Reading an antibody interface on the RQC P-site tRNA stabilizing factor

The binder covers a surface made mostly of strands and loops on the RQC P-site tRNA stabilizing factor of Bacillus subtilis. Charged side chains lie beside leucines and polar loop residues, and the patch extends to the target's C-terminal tail.

The target sequence: MRLDKFLKVSRLIKRRTLAKEVADQGRISINGNQAKASSDVKPGDELTVRFGQKLVTVQVNELKDTTKKEEAANMYTILKEEKLGE

The starting binder, an antibody Fv: VH: EVQLVQSGAEVKKPGASVKVSCKASGYTIKNEYMHWVRQAPGQGLEWIGGIQYRDGKTIYRRKFQGRVTMTADTSTSTVYMELSSLRSEDTAVYYCARFLFYILTYWGQGTLVTVSS VL: DVQVTQSPSSLSASVGDRVTITCRSSQSGPASKIARRLSWYLHKPGKAPQLLIYEGSIRLSGVPDRFSGSGSGTDFTLTISSLQPEDFATYYCMQSRKRPATFGQGTKVEIK

Modelled complex:
């Protein structure tokens, strides 16, 4: 699944235009490697997303093309949250 | 709290090797690069290279290629930098630093390596 | 390798002065991509370097707002609007867009 689609469908970043912008600005890594909006996301991948100075690391559980809110939340597990510079 | 703790100061003779350790605590070293930067007396900061924990992938500055080896031990959250064929100009403080999102976010306390006869 | 040239190499200033340090990158390319990979560090003797500014202009959380970064094209500026005694240090810019990452030569700020 494309990274930008995953971020929107999972509701990790609710606005797809913001998700694409954040990815293209180099604020997302997949398994430690810099990602872009078109990067492929697979079950078991670890994503680190930078929201301002907050870092959120998630593990991808399953991939569903869904609009259901509860199914979206099950697509990932938050592994950790950290603040850049602390 | 995230901390990078480096091994203690070392004194070496020219031609010897040195191996500096950098142990991370307060976070999991898994998918990120650990970079090494040094500062010789009266000089600026100089990038040496980096290693990614997950796959052991290394990137070395050309100047150090063939003399530097970086390794990682995931079971102890420790990265090592070994510099061989030491010269007096290798006298410096050596830093490890977490490289994430194109910046060096957390730095170790530094390790003084002195090369003298 | 990308050359990063800082100026001045050193300066002396009084507490309360406005201090400006410049950094020029030899790389070419889109200005926004160059800026996104430019960062500023503070280094005091016997201490580890500290990140101050990243992406050319974004202050790290906890950095005083007297520190600001700006840039246009390949030219970048660190400004200290009102120098404090604790700001005595050497300042480095770093580019990390092109491998290998490279530092400027440093700017030593001395308090009169």
């Amino acid at each position: 699944m494309r990274l930008d689609k995953f971020l929107k469908v999972s509701r990790l970043i609710k606005r797809r235009t913001l998700a694409k912008e954040v990815a293209d600005q180099g604020r997302i890594s997949i398994n430690g490697n810099q990602a872009k909006a078109s990067s492929d996301v697979k079950p078991g991948d670890e994503l680190t997303v930078r929201f301002g100075q907050k870092l959120v690391t998630v593990q991808v559980n399953e991939l569903k093309d869904t609009t259901k809110k509860e199914e979206a939340a099950n697509m990932y597990t938050i592994l950790k949250e950290e603040k850049l510079g602390e | 709290e995230v901390q990078l703790v480096q091994s203690g100061a070392e004194v070496k003779k020219p031609g010897a090797s040195v191996k500096v350790s950098c142990k991370a605590s307060g976070y999991t070293i898994k998918n990120e690069y650990m970079h090494w930067v040094r500062q010789a007396p009266g000089q600026g900061l100089e990038w040496i290279g980096g290693i990614q924990y997950r796959d052991g992938k290394t990137i070395y500055r050309r100047k150090f290629q063939g003399r530097v080896t970086m390794t990682a031990d995931t079971s102890t959250s420790t990265v090592y930098m070994e510099l061989s064929s030491l010269r007096s100009e290798d006298t410096a403080v050596y830093y490890c630093a977490r490289f994430l999102f194109y910046i060096l976010t957390y730095w170790g306390q530094g390790t003084l390596v002195t090369v003298s006869s | 390798d990308v050359q990063v040239t800082q100026s001045p190499s050193s300066l002396s200033a009084s507490v309360g002065d406005r201090v400006t340090i410049t950094c020029r990158s030899s790389q070419s390319g889109p200005a926004s991509k160059i800026a996104r990979r430019l960062s500023w560090y503070l280094h005091k003797p016997g201490k580890a370097p500290q990140l101050l500014i990243y992406e050319g202009s974004i202050r790290l959380s906890g950095v005083p707002d007297r520190f600001s970064g700006s840039g246009s094209g390949t030219d970048f500026t660190l400004t200290i609007s009102s120098l404090q005694p604790e700001d005595f240090a050497t300042y480095y810019c770093m580019q990390s867009r092109k491998r290998p990452a490279t530092f400027g030569q440093g700017t030593k700020v001395e308090i009169k």

All structures and binding effects here are computed by a model, not measured. Binder residues are marked heavy or light and numbered sequentially along each chain. Each mutant is compared with the parent sequence, meaning the best design so far.

Problem. Heavy Ile103, in CDR-H3, rests against target Leu84. Is heavy Ile103 to Met predicted to be affinity-enhancing, affinity-reducing or affinity-neutral?

Solution. Affinity-neutral in the model, so the parent sequence stays. Methionine only grazes target Leu84, suggesting that close contact from this position is dispensable.

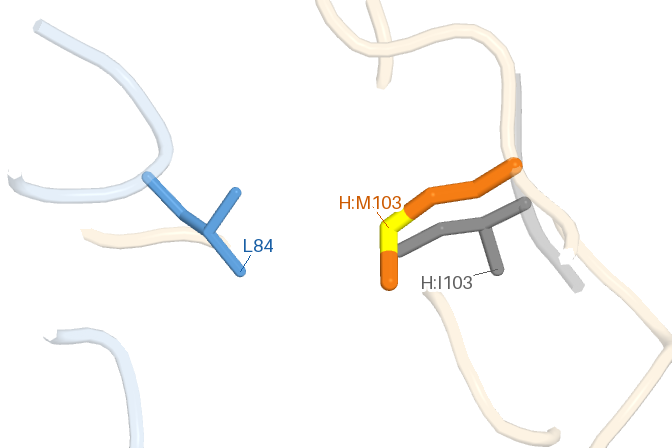
Heavy Ile103 to Met beside target Leu84, with the old side chain gray, the new one orange and the target blue. Only one of the repeated predictions is pictured each time, with dashes for its possible hydrogen bonds; some don't hold up in repeat predictions, and the text doesn't count them.

Problem. Light Arg36, in CDR-L1, lies against target Gln25. Would light Arg36 to Ser be expected to raise or lower binding?

Solution. Probably neither, and it is not kept. The short serine has no lasting target contact. New contacts elsewhere, including a salt bridge from heavy Glu32 to target Lys80, may compensate.

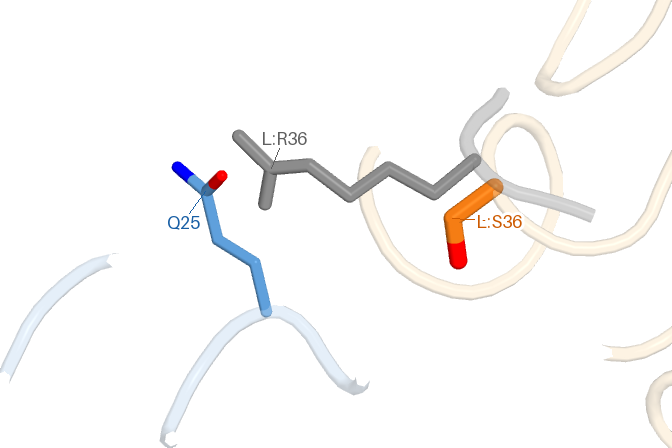
Light Arg36 to Ser beside target Gln25.

Problem. Heavy Arg98, in CDR-H3, forms a salt bridge with target Glu82 but sits near the similarly charged target Lys80. Gain, loss or no change from heavy Arg98 to His?

Solution. A predicted loss, so arginine stays. The mutant cannot be placed reliably on the target, leaving its contacts unknown. Histidine, shorter and mostly uncharged, would plausibly fail to maintain the salt bridge.

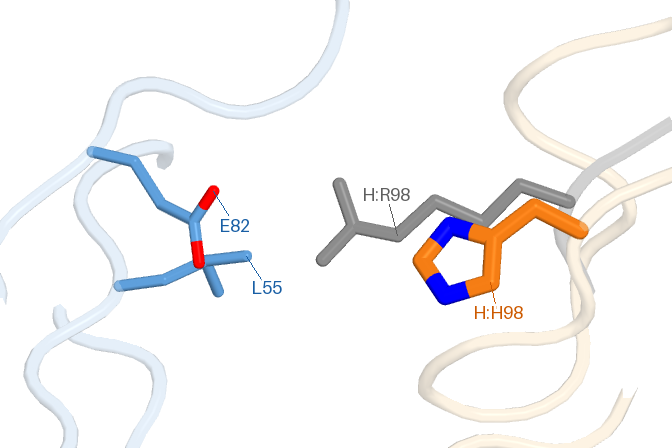
Heavy Arg98 to His with target Leu55 and Glu82.

Problem. Heavy Arg54, in CDR-H2, touches target Asn31. Is heavy Arg54 to Ser expected to weaken or strengthen binding?

Solution. Neither; predicted binding is steady, and the parent sequence stands. Serine loses touch with the target, while heavy Tyr27 gains hydrogen bonds to target Lys80 and Glu82. The lost contact seems minor or replaceable.

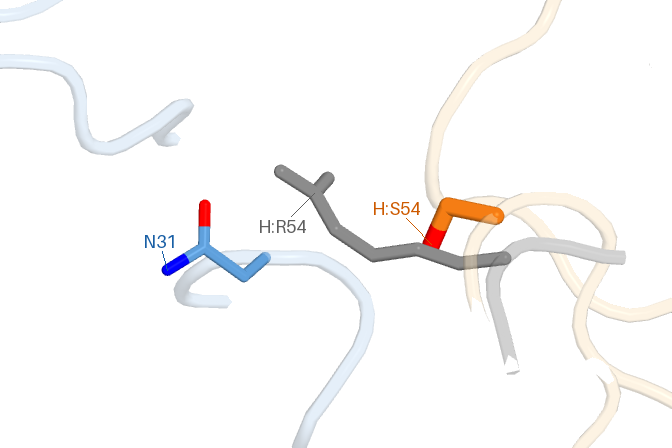
Heavy Arg54 to Ser beside target Asn31.

Problem. Heavy Thr28, in CDR-H1, brushes target Lys80, and heavy Thr105, in CDR-H3, rests on target Leu84. Is predicted binding preserved with heavy Thr28 to Trp plus heavy Thr105 to Met?

Solution. No, it is reduced in the model, and both are dropped. No dependable arrangement of the complex emerges. The larger side chains may crowd the interface, but neither can be blamed individually.

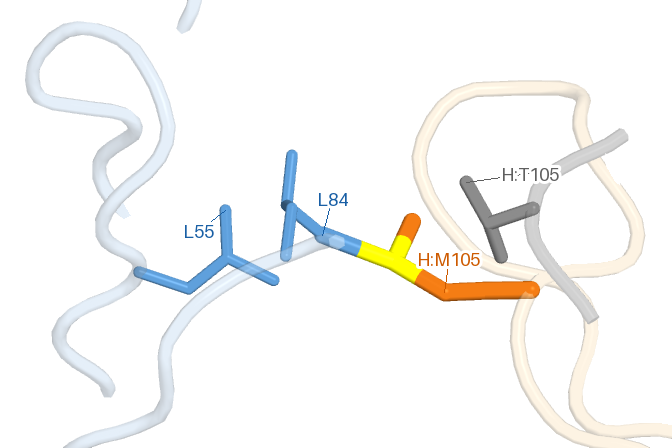
Heavy Thr105 to Met with target Leu55 and Leu84.

Problem. Heavy Ile103 contacts target Leu84. Light Ser61, in CDR-L2, hydrogen bonds to target Lys83 and, through its backbone, to target Gln53. How would you categorise the predicted effect on affinity of heavy Ile103 to Tyr plus light Ser61 to Gln?

Solution. Affinity-reducing, as computed, so neither is kept. The binder's placement is too uncertain to read contacts from. Added bulk is a possible cause, though this pair cannot show at which position.

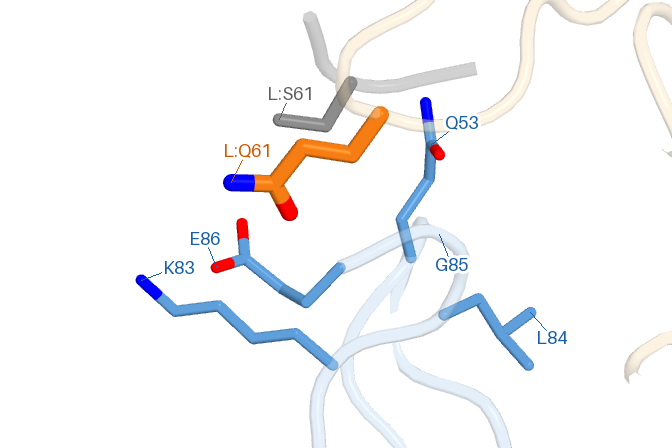
Light Ser61 to Gln with target Gln53, Lys83 and neighbouring tail residues.

Problem. Heavy Asn31, in CDR-H1, touches target Asn31 and Gly32 and hydrogen bonds to target Glu46. Would heavy Asn31 to Phe be expected to raise or lower binding?

Solution. Most likely neither, so asparagine stays. The ring lies against target Asn31 and Glu46, and its backbone hydrogen bonds to that of target Gly32. This may offset losing both the old hydrogen bond and a salt bridge between light Glu55 and target Arg27.

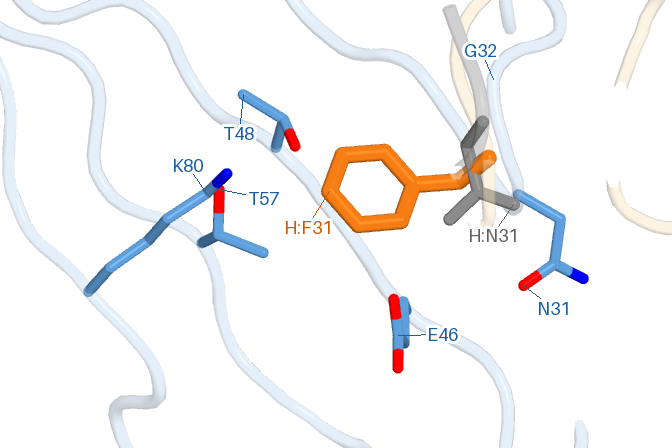
Heavy Asn31 to Phe with target residues including Asn31, Gly32 and Glu46.

Problem. Heavy Asn31 still meets target Asn31, Gly32 and Glu46, while light Arg37, in CDR-L1, skims target Gln25 and Gly26. Gain, loss or no change from heavy Asn31 to Tyr plus light Arg37 to Ser?

Solution. No change is predicted, and the parent sequence stands. Tyrosine contacts target Asn31 and Glu46 and hydrogen bonds to the latter, while serine makes no stable contact. Both mutations may be neutral, or their effects may cancel.

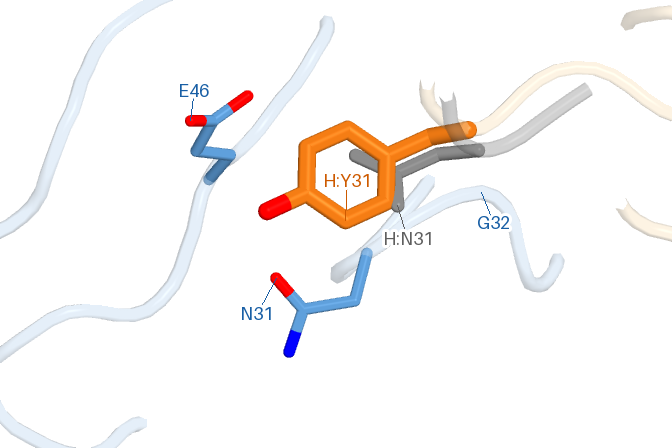
Heavy Asn31 to Tyr with target Asn31, Gly32 and Glu46.

Problem. Heavy Lys30, in CDR-H1, forms a salt bridge with target Glu46, to which heavy Asn31 also hydrogen bonds. Does heavy Lys30 to Thr plus heavy Asn31 to Tyr weaken or strengthen modelled binding?

Solution. It strengthens modelled binding, and this mutant becomes the parent sequence. Threonine nestles against target Glu46, Thr57 and Lys80, hydrogen bonding to the lysine. Tyrosine touches target Asn31 and Glu46 and hydrogen bonds to the glutamate through its backbone. Target Lys80 also gains a salt bridge with heavy Glu32 and a hydrogen bond with the backbone of heavy Thr28, while heavy Arg54 takes over the salt bridge to target Glu46.

Removing a long, positive side chain may let the loop settle beside target Lys80. Threonine is not tested alone, however, so the credit belongs to the pair.

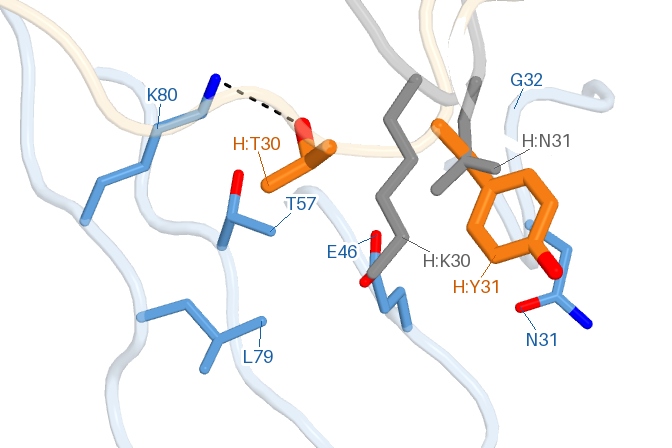
Heavy Lys30 to Thr and heavy Asn31 to Tyr with target residues including Asn31, Glu46, Thr57 and Lys80.

Problem. Heavy Arg54 now pairs with target Glu46. Is predicted binding preserved in the heavy Arg54 to His mutant?

Solution. No, the model has it reduced, so arginine stays. Histidine holds no lasting contact, and heavy Thr28 and Thr30 lose contacts too. Serine was tolerated here before the salt bridge existed, which suggests that arginine matters once it has an acidic partner.

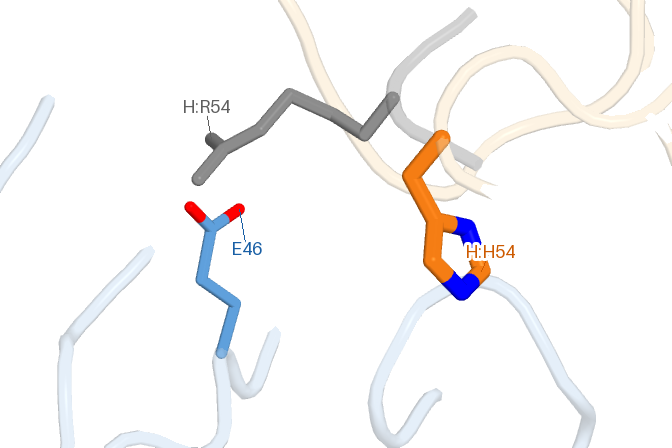
Heavy Arg54 to His beside target Glu46.

Problem. The backbone of heavy Thr28 hydrogen bonds to target Lys80, and light Leu60, in CDR-L2, covers target Leu84 and Gly85. Is heavy Thr28 to Gln plus light Leu60 to Tyr predicted to be affinity-enhancing, affinity-reducing or affinity-neutral?

Solution. Affinity-neutral by computation, and neither is adopted. Glutamine keeps the backbone bond and tyrosine still touches target Leu84, so each apparently fills much of the old role.

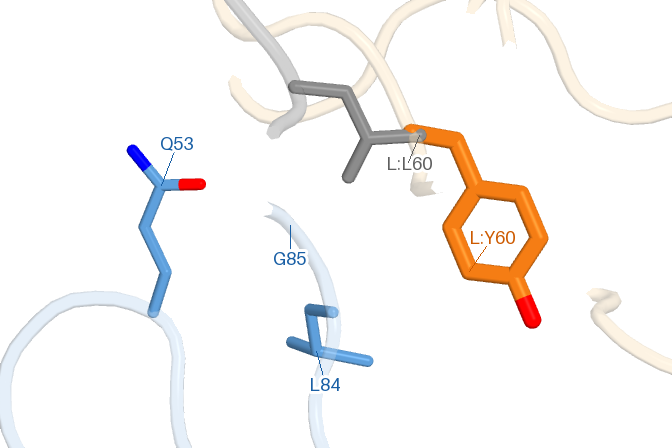
Light Leu60 to Tyr with target Gln53, Leu84 and Gly85.

Problem. Light Arg59, in CDR-L2, hydrogen bonds through its backbone to target Gln53. Would light Arg59 to Gly be expected to raise or lower binding?

Solution. Likely neither, and the parent sequence stays. Glycine makes the same bond, which needs no side chain, and that probably explains the tolerance.

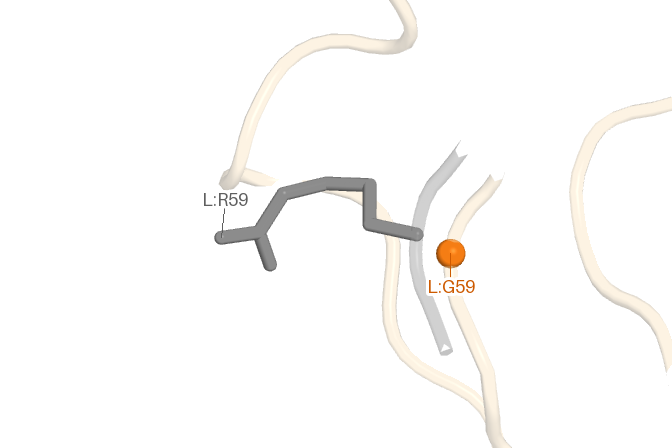
Light Arg59 to Gly, with no target residue near enough to draw.

Problem. Heavy Tyr33, in CDR-H1, has no consistent contact with the target. Gain, loss or no change from heavy Tyr33 to Trp?

Solution. A slight predicted gain, which is carried forward. Tryptophan just reaches target Gly32. Its larger ring may cover a little more of that loop, though so faint a contact is thin evidence.

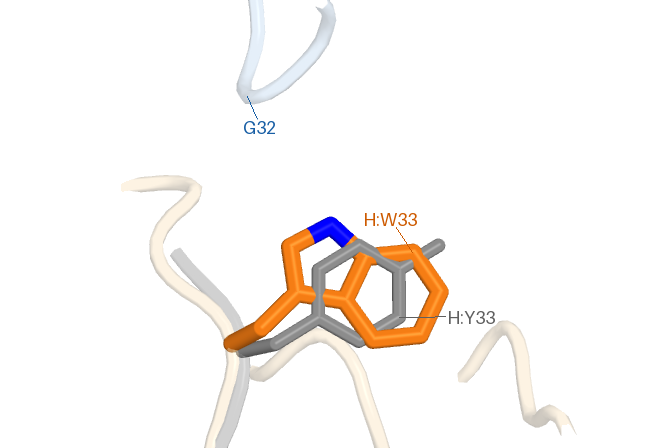
Heavy Tyr33 to Trp beside target Gly32.

Problem. Light Tyr54, a framework residue, lies against target Gln53 and Leu84. Is light Tyr54 to Leu expected to weaken or strengthen binding?

Solution. It strengthens predicted binding and joins the parent sequence. Leucine only brushes target Arg50 and Leu84, so the contacts do not explain the gain.

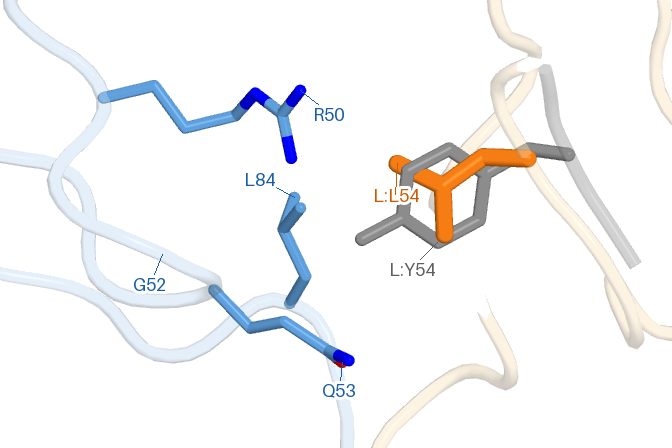
Light Tyr54 to Leu with target Arg50, Gly52, Gln53 and Leu84.

Problem. Light Ser61 now makes just its backbone hydrogen bond to target Gln53. Is predicted binding preserved with light Ser61 to Gln alone?

Solution. Yes, essentially preserved in the model, and serine stays. Glutamine retains the backbone bond. This casts suspicion on heavy Ile103 to Tyr in the earlier pair, but light Ser61 then also bonded to target Lys83, so the comparison is imperfect.

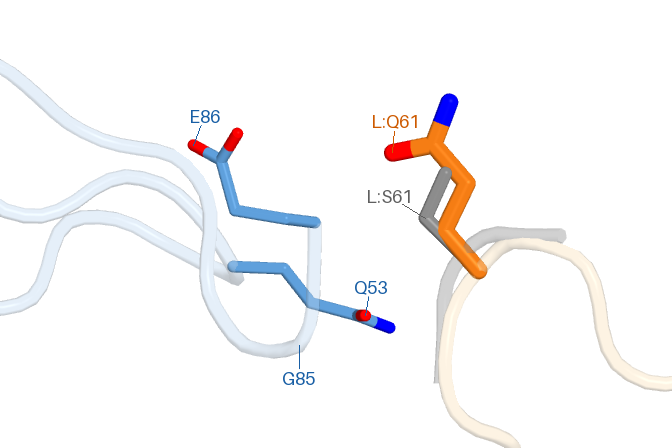
Light Ser61 to Gln with target Gln53, Gly85 and Glu86.

Problem. Heavy Tyr31 touches target Asn31 and Glu46, its backbone hydrogen bonding to the latter. How would you categorise the predicted effect on affinity of heavy Tyr31 to Phe?

Solution. Affinity-neutral, as modelled, so tyrosine stays. Phenylalanine reproduces those contacts, implying that the hydroxyl adds little.

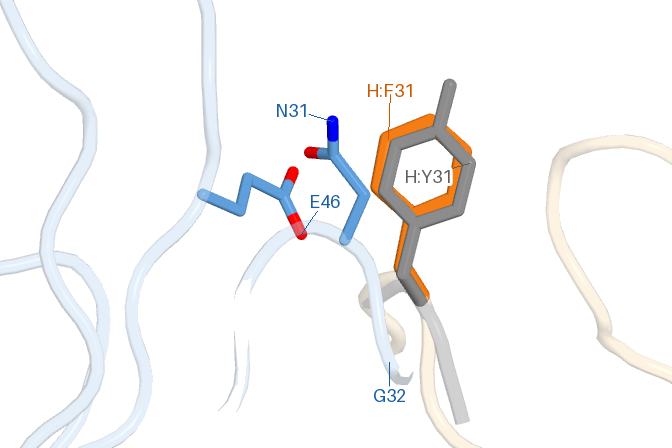
Heavy Tyr31 to Phe with target Asn31, Gly32 and Glu46.

The best design overall carries heavy Lys30 to Thr, heavy Asn31 to Tyr, heavy Tyr33 to Trp and light Tyr54 to Leu. It is predicted to be far better than the start, with moderate confidence in the modelled interface.

Its sequence: VH: EVQLVQSGAEVKKPGASVKVSCKASGYTITYEWMHWVRQAPGQGLEWIGGIQYRDGKTIYRRKFQGRVTMTADTSTSTVYMELSSLRSEDTAVYYCARFLFYILTYWGQGTLVTVSS VL: DVQVTQSPSSLSASVGDRVTITCRSSQSGPASKIARRLSWYLHKPGKAPQLLILEGSIRLSGVPDRFSGSGSGTDFTLTISSLQPEDFATYYCMQSRKRPATFGQGTKVEIK

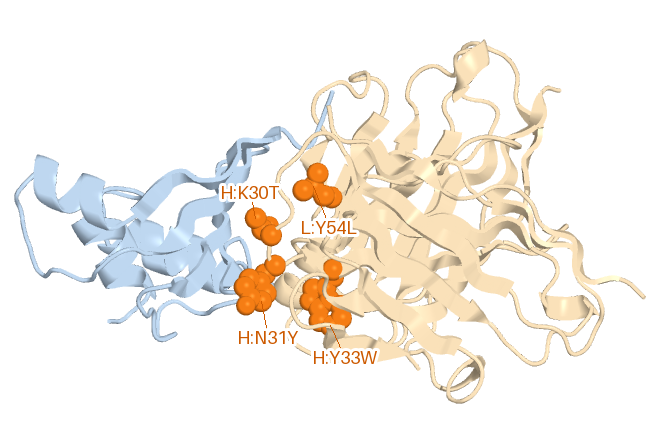
The final complex, with the target pale blue, the binder pale orange and the changed side chains as orange spheres.

Against this target, the predictions favor a CDR-H1 that sits close to target Glu46 and Lys80. That means a small polar threonine at heavy position 30 together with tyrosine or phenylalanine at heavy position 31. They slightly prefer tryptophan at heavy position 33, which hydrogen bonds to the backbone of target Gly32 in the final model, and they prefer leucine to tyrosine at light position 54.

The favored interface also matches charges: heavy Arg54 with target Glu46, heavy Arg98 with target Glu82, heavy Glu32 with target Lys80, and light Glu55 with target Arg27 and Arg50. Heavy Phe101 lays its ring across a patch including target Ile28, Thr48 and Leu55, while light Leu60 covers target Leu84. The two binder glutamates and heavy Phe101 are never mutated, so their importance is inferred from contacts alone.

The predictions leave latitude at light positions 59 and 61, where the backbone does the bonding. They disfavor histidine in place of either salt-bridging heavy-chain arginine, and they counsel caution with paired, bulkier replacements involving heavy position 103 or 105 near target Leu84.